We began with a nanobody modelled against a plasmid stabilization protein from an Actinomycetota bacterium, possibly just one domain of it. Every structure and every effect on binding here came from computational prediction, not from a laboratory test.

The target: MIYKVVFKGTTLKQLNRLPKADKARINAAIELLKTNPVPPAAKKLRDRPGYRIRVGNYRIIYHFEKSEIQILILKISHRKNVYQIN

The starting nanobody: QVKLQESGGGLVQPGESLTLSCAVSVRGFSLYDLGWYRQAPGKQREMVASINPDGRTDYLDSVKGRFTVSRDNTKNTVKLQMNSLKPEDTAIYYCNASRFVETGYLNYWGQGTQVTVSS

This is the structural model for those sequences.
């Protein structure tokens, strides 16, 4: 079963502004989620539905729906960039 | 159908210069990240230079100050100016265009052009 990826909100714009090497690493991580949406490195969010994974200095917030076979990319944040908290 | 075609490779002596060019046949070219990668025999492919839609560039440390990447959104081309070439720059150089879209990650490669710097 391979999940379809959907980018929500401003995540597509955020992704396309990142350095090329970082986007490539993030894409590789997302490709792995498509076959296993809850890998060992995934952590469930405490205060909202969904999961997060770390890719280098980035965190990807996502949710997945088995019934629609979709992974929803909800937020991408950079650990060292504290000015992008919201 | 997307096609990337590199040109400008060849055999040069140390200290000489080459300009690589890549013609990219894709709609919305101005929205793509463009980059040059290289692979020497027995080594992993490595990113040499990249340029994003905003014109922001990144370089491999060993080529900074010697190589310059540029893009021309009217001609749909990306170029790599390689100055002060060294034998260790010998490799196949690949053009790459990539972009996140709503349906995934578009990632296109050229066939490569050989650059050989002899002693």
């Amino acid at each position: 079963m391979i999940y379809k990826v959907v980018f929500k909100g401003t995540t597509l714009k955020q992704l396309n502004r990142l350095p090329k090497a970082d986007k490539a690493r993030i894409n590789a991580a997302i490709e792995l989620l498509k076959t296993n949406p809850v890998p060992p490195a995934a952590k469930k969010l405490r205060d909202r539905p969904g999961y997060r994974i770390r890719v280098g200095n980035y965190r990807i917030i996502y949710h997945f729906e088995k019934s629609e076979i979709q992974i929803l990319i909800l937020k991408i944040s950079h650990r060292k960039n504290v000015y992008q908290i919201n | 159908q997307v096609k990337l075609q590199e040109s400008g490779g060849g055999l040069v002596q140390p200290g000489e210069s080459l300009t690589l060019s890549c013609a990219v046949s894709v709609r919305g070219f101005s929205l793509y990240d463009l980059g040059w990668y290289r692979q020497a025999p027995g080594k992993q492919r490595e990113m040499v230079a990249s340029i994003n839609p905003d014109g922001r560039t990144d370089y491999l440390d060993s080529v900074k100050g010697r190589f310059t990447v540029s893009r021309d959104n009217t001609k749909n081309t990306v170029k790599l100016q390689m100055n002060s070439l060294k034998p260790e720059d010998t490799a196949i150089y690949y053009c790459n265009a990539s972009r996140f879209v709503e349906t995934g990650y578009l990632n296109y490669w050229g066939q490569g052009t050989q650059v050989t710097v002899s002693s």

Numbering ran sequentially along each chain, without an antibody scheme. The nanobody sat against a mostly helical surface, surrounding the target's Lys20. Its Asp33, Tyr37, Met47 and Ser50 lay against that lysine, while Asn96 and Ser98 hydrogen-bonded to it. Asp33 also formed a salt bridge with the target's Lys23.

From CDR3, Phe100 nestled against the target's Phe7, Leu15, Lys23 and Asn27, with a backbone hydrogen bond to Asn16, and Tyr105 rested on Asn27. This design was our first reference, the best so far, on which each mutation was made and judged.

## Round 1: S50T

The predicted effect of S50T on affinity was detrimental. Ser50, in CDR2, had touched the target's Lys20. Threonine made no lasting contact, and the nanobody's Tyr37 lost Lys20 too, suggesting that the extra methyl group disturbed a snug fit.

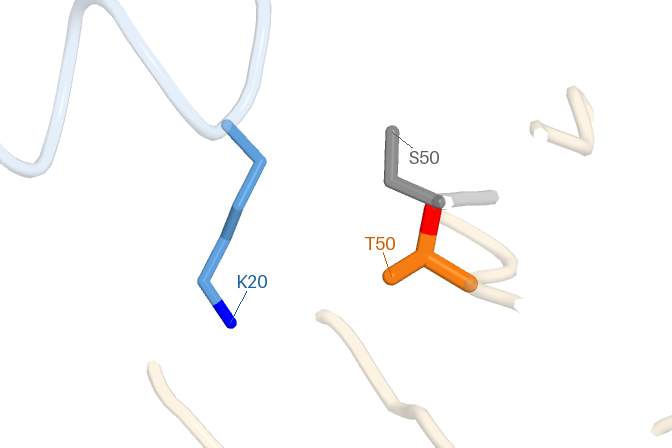
S50T beside the target's Lys20, with the old side chain gray, the new one orange and target residues blue. These views use one predicted model apiece and draw its polar contacts as dashes; a bond that most other predictions lack is treated as absent in the text.

## Round 2: S98H, V101A, Y105F

Per the model, S98H, V101A and Y105F together probably lowered affinity sharply. No reliable pose emerged. Replacing Ser98, which hydrogen-bonded to the target's Lys20, with a ring was a plausible cause, but these CDR3 mutations could not yet be separated.

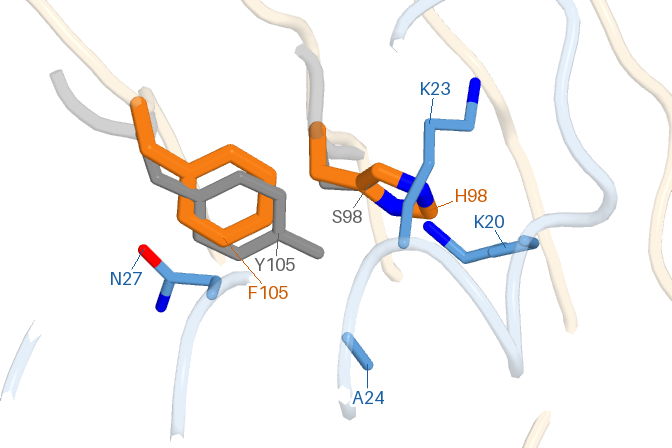
Y105F and S98H overlaid on the earlier pose, near the target's Lys20, Lys23, Ala24 and Asn27.

## Round 3: V101A

Let's talk about V101A alone, which left predicted binding about the same. Valine and alanine both merely grazed the target's Phe7 and Leu12, so the larger side chain apparently contributed little. We kept valine.

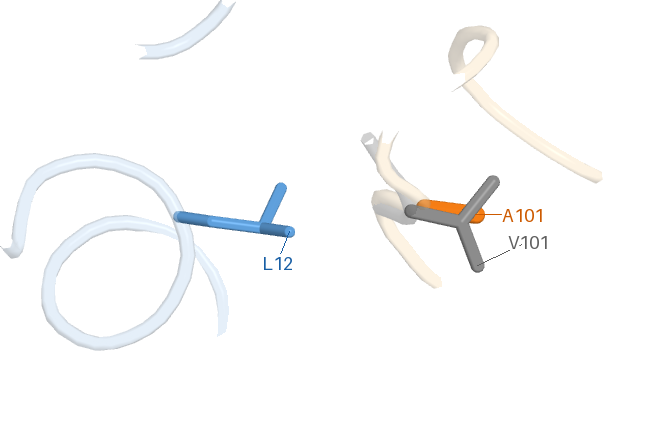
V101A beside the target's Leu12.

## Round 4: L34I

The computed effect of L34I on affinity was beneficial. This CDR1 residue only brushed the target's Lys20 before and after, so the contacts did not explain the gain. L34I entered the reference.

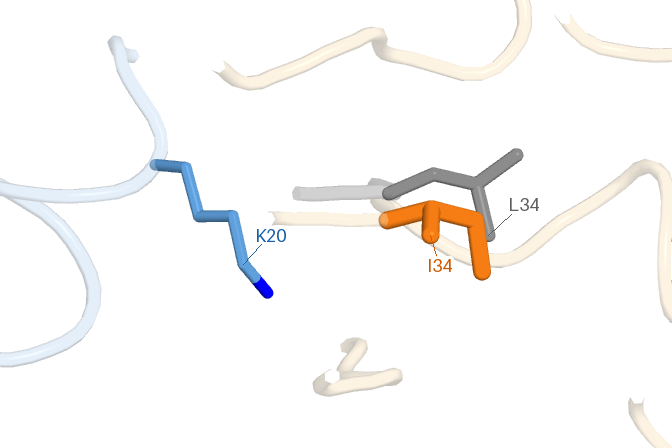
L34I near the target's Lys20.

## Round 5: Y105H

According to the model, Y105H probably weakened binding greatly. Tyr105 had lain on the target's Asn27, and with histidine the nanobody could not be placed with confidence. The smaller, more polar ring may have made a poorer packing surface.

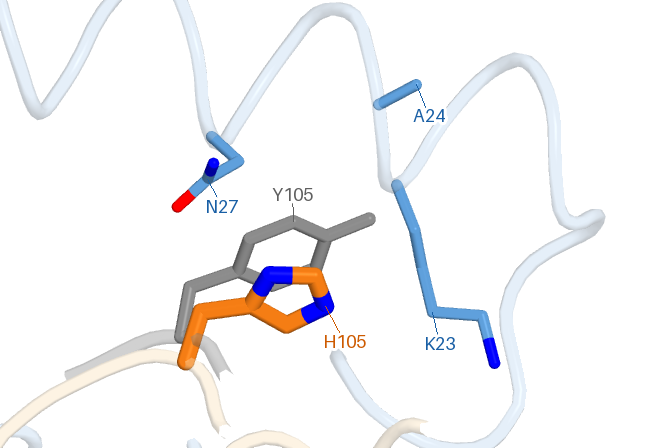
Y105H with the target's Lys23, Ala24 and Asn27.

## Round 6: E102L

Consider E102L, which hurt predicted binding badly. Glu102, in CDR3, had leaned on the target's Leu12. Leucine might seem a natural partner for leucine, yet the pose became uncertain. Perhaps this part of the loop needed a more water-friendly side chain.

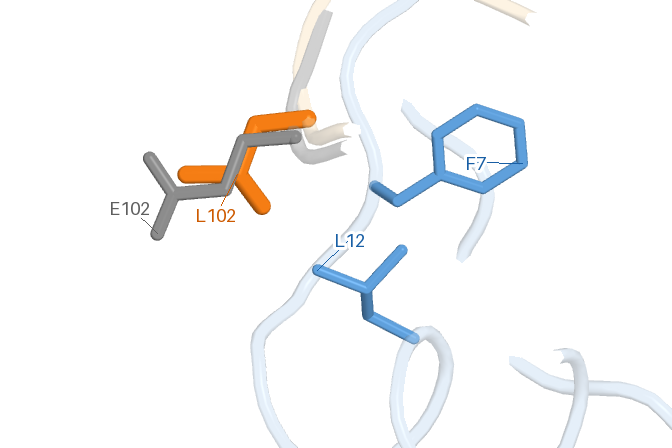
E102L overlaid on the earlier pose, near the target's Phe7 and Leu12.

## Round 7: D58M

For D58M, essentially no effect on affinity was expected. Asp58, in CDR2, had skimmed the target's Pro19, and methionine found no consistent partner. The position looked peripheral, and aspartate stayed.

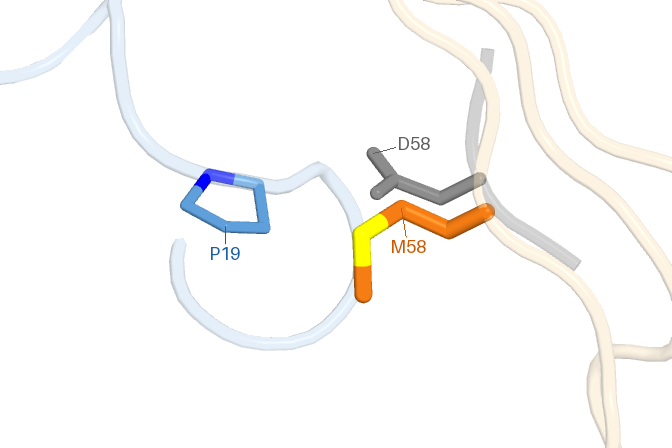
D58M near the target's Pro19.

## Round 8: S98W

In the model, S98W probably cut affinity severely. Serine had hydrogen-bonded to the target's Lys20, whereas tryptophan gave no dependable pose. Like histidine in round 2, it likely crowded a space suited to a small hydroxyl.

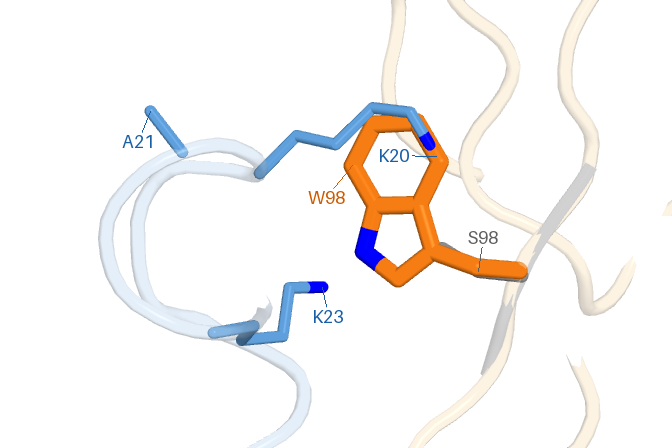
S98W overlaid on the earlier pose, near the target's Lys20, Ala21 and Lys23.

## Round 9: E102Y

Take E102Y, which did great harm to predicted binding. Glutamate's contact with the target's Leu12 gave way to an unresolved pose. Together with leucine, this suggested that bulky, largely hydrophobic side chains were unwelcome here.

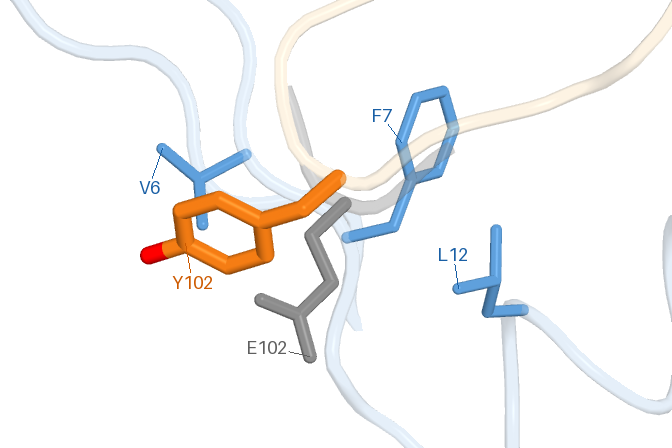
E102Y overlaid on the earlier pose, near the target's Val6, Phe7 and Leu12.

## Round 10: E102S

The expected effect of E102S on affinity was negligible. In place of glutamate's packing on the target's Leu12, Ser102 formed a backbone-to-backbone hydrogen bond with Phe7, in a target strand. The exchange seemed roughly even, and the reference stood.

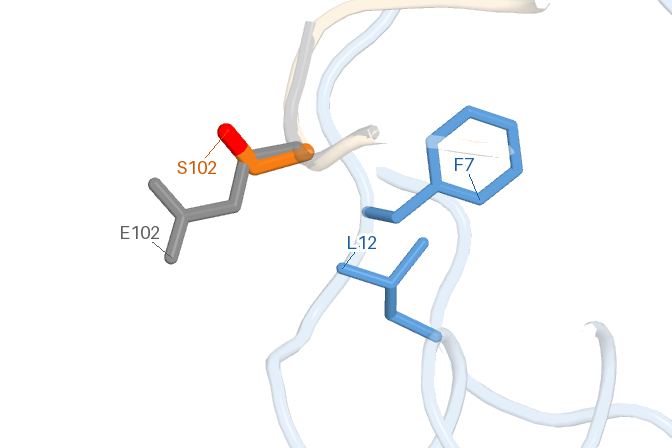
E102S with the target's Phe7 and Leu12.

## Round 11: S50R

Per the model, S50R probably lowered affinity drastically. Serine had fitted against the target's Lys20, but arginine left no credible pose. Bulk, which may already have hindered threonine, was presumably compounded by placing a positive charge beside a lysine.

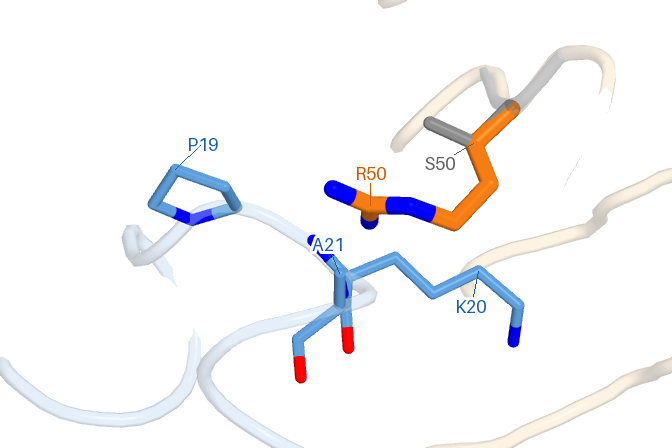
S50R overlaid on the earlier pose, near the target's Pro19, Lys20 and Ala21.

## Round 12: E102R

Let's talk about E102R, which helped predicted binding. Arginine traded glutamate's contact with the target's Leu12 for the main-chain hydrogen bond with Phe7. Serine had made that bond without a gain, so the bond alone did not explain this one. Arginine's long, charged side chain may simply have suited the loop better. E102R joined L34I in the reference.

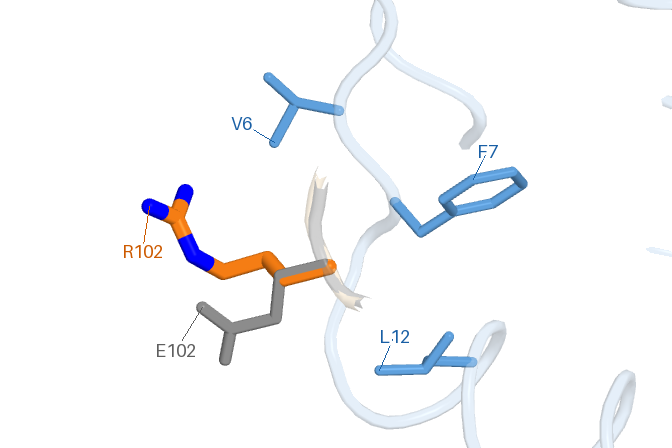
E102R with the target's Val6, Phe7 and Leu12.

## Round 13: N52D

The modelled effect of N52D on affinity was detrimental. Asn52, in CDR2, had lightly touched the target's Arg17, and aspartate held no stable contact, despite the opposite charges. Losing the amide's hydrogen-bond donor may have mattered more than gaining a charge.

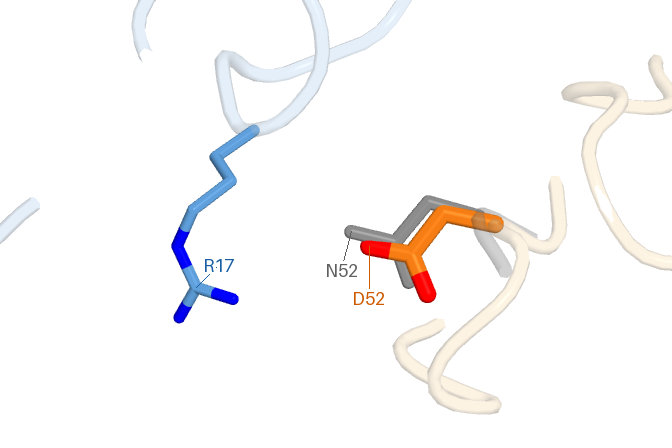
N52D near the target's Arg17.

## Round 14: R99Y, R102E, G104Y

By the model's account, R99Y, R102E and G104Y together probably reduced affinity steeply. Arg99 had grazed the target's Asn16, Gly104 had grazed Val5 and Phe7, and Arg102 had bonded to Phe7's backbone. No trustworthy pose remained. Glu102 had supported a pose before, so suspicion fell on the new tyrosines, though neither was tested alone.

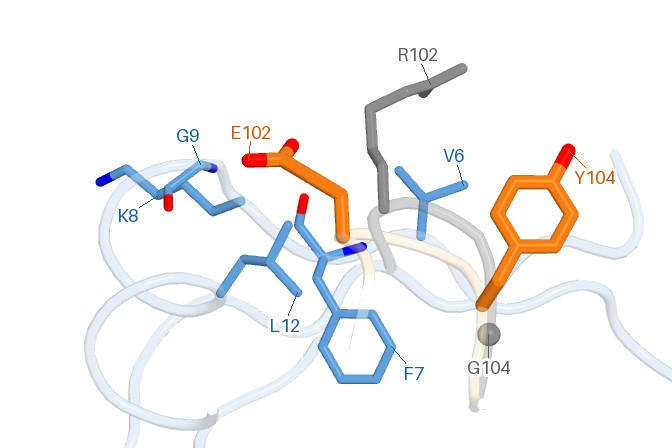
R102E and G104Y overlaid on the earlier pose, near the target's Val6, Phe7, Lys8, Gly9 and Leu12.

## Round 15: D58K, F100Y, G104Y

Consider D58K, F100Y and G104Y, which together hurt predicted binding severely. Asp58 and Gly104 had been marginal contacts and Phe100 a central one, and the variant had no convincing pose. G104Y recurred from the previous round, hinting that the loop needed glycine's smallness or flexibility without proving it.

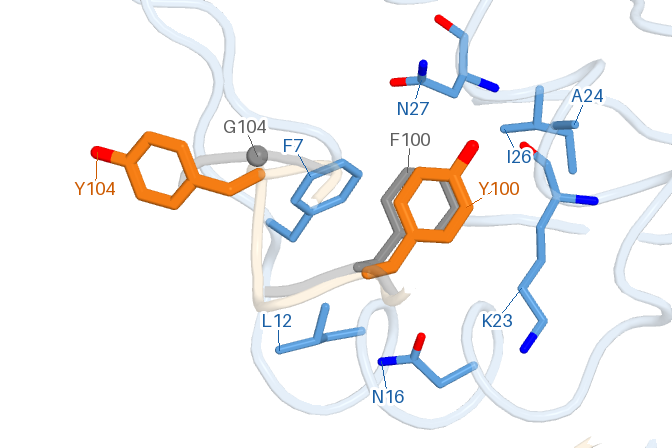
F100Y and G104Y overlaid on the earlier pose, near the target's Phe7, Leu12, Asn16, Lys23, Ala24, Ile26 and Asn27.

## Round 16: N52Q, N96D, Y105F

The predicted effect of N52Q, N96D and Y105F together was beneficial. Where Asn52 had only brushed the target's Arg17, the longer Gln52 hydrogen-bonded to the backbone of Arg17 and Leu18. Asp96 turned asparagine's hydrogen bond with the target's Lys20 into a salt bridge, and Phe105 rested on Asn27 as tyrosine had.

No mutation could take sole credit, and all three entered the reference. With V101A and Y105F each now tolerated elsewhere, S98H looked the likeliest cause in round 2.

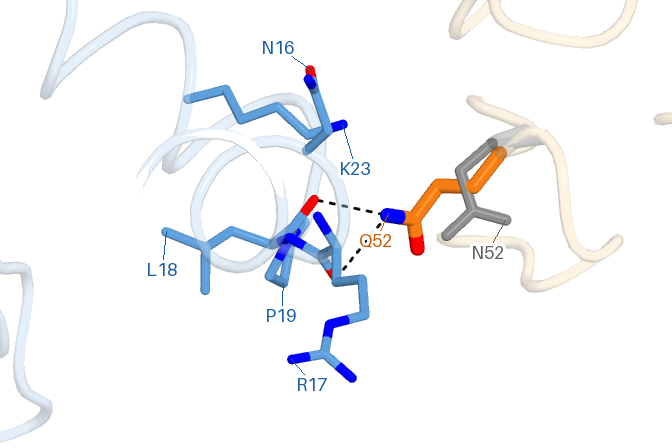
N52Q with the target's Asn16, Arg17, Leu18, Pro19 and Lys23.

## Round 17: F100Y

Per the model, F100Y alone probably made little difference to affinity. Tyrosine kept phenylalanine's contacts and added hydrogen bonds to the backbone of the target's Lys23 and Asn27, while the nanobody's Asp33 gained packing against Lys23. New hydrogen bonds may only repay the cost of shedding water. Phenylalanine stayed, and the result pointed toward the other mutations in round 15.

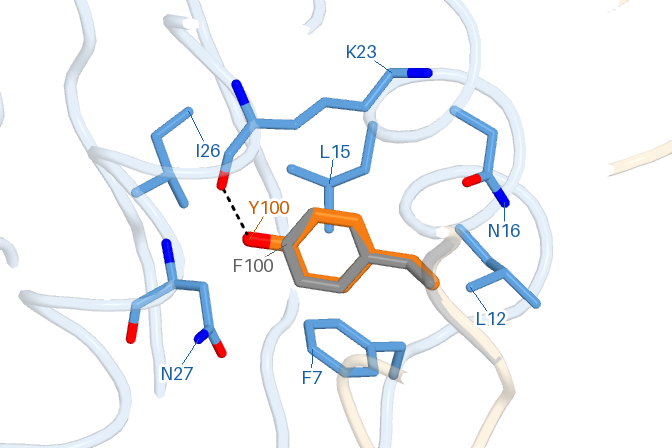
F100Y with the target's Phe7, Leu12, Leu15, Asn16, Lys23, Ile26 and Asn27.

## What the predictions favored

The best design came from round 16 and carried L34I, N52Q, N96D, E102R and Y105F: QVKLQESGGGLVQPGESLTLSCAVSVRGFSLYDIGWYRQAPGKQREMVASIQPDGRTDYLDSVKGRFTVSRDNTKNTVKLQMNSLKPEDTAIYYCDASRFVRTGFLNYWGQGTQVTVSS

Its predicted binding was far better than the starting design's, although the modelled interface was only moderately confident.

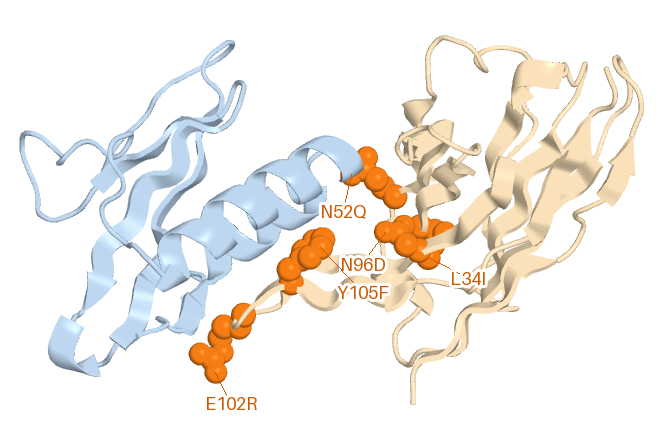
The final complex, with the target pale blue, the nanobody pale orange and side chains differing from the start as orange spheres.

The predictions favored a close, partly acidic pocket around the target's Lys20, built from Asp33, Asp96, small serines at 50 and 98, and the framework's Tyr37 and Met47, with Asp33 also pairing with Lys23. They favored phenylalanine or tyrosine at 100, against the target's Phe7 and Leu15, and at 105, against Asn27. Around the edges, Gln52 and Arg56 bonded to the target's backbone near Arg17, and Arg102 paired its backbone with Phe7's. Isoleucine was preferred at 34, for reasons unclear.

They argued against enlarging the nanobody's Ser50 or Ser98, and against aspartate at 52, leucine or tyrosine at 102, histidine at 105 and, less certainly, tyrosine at 104.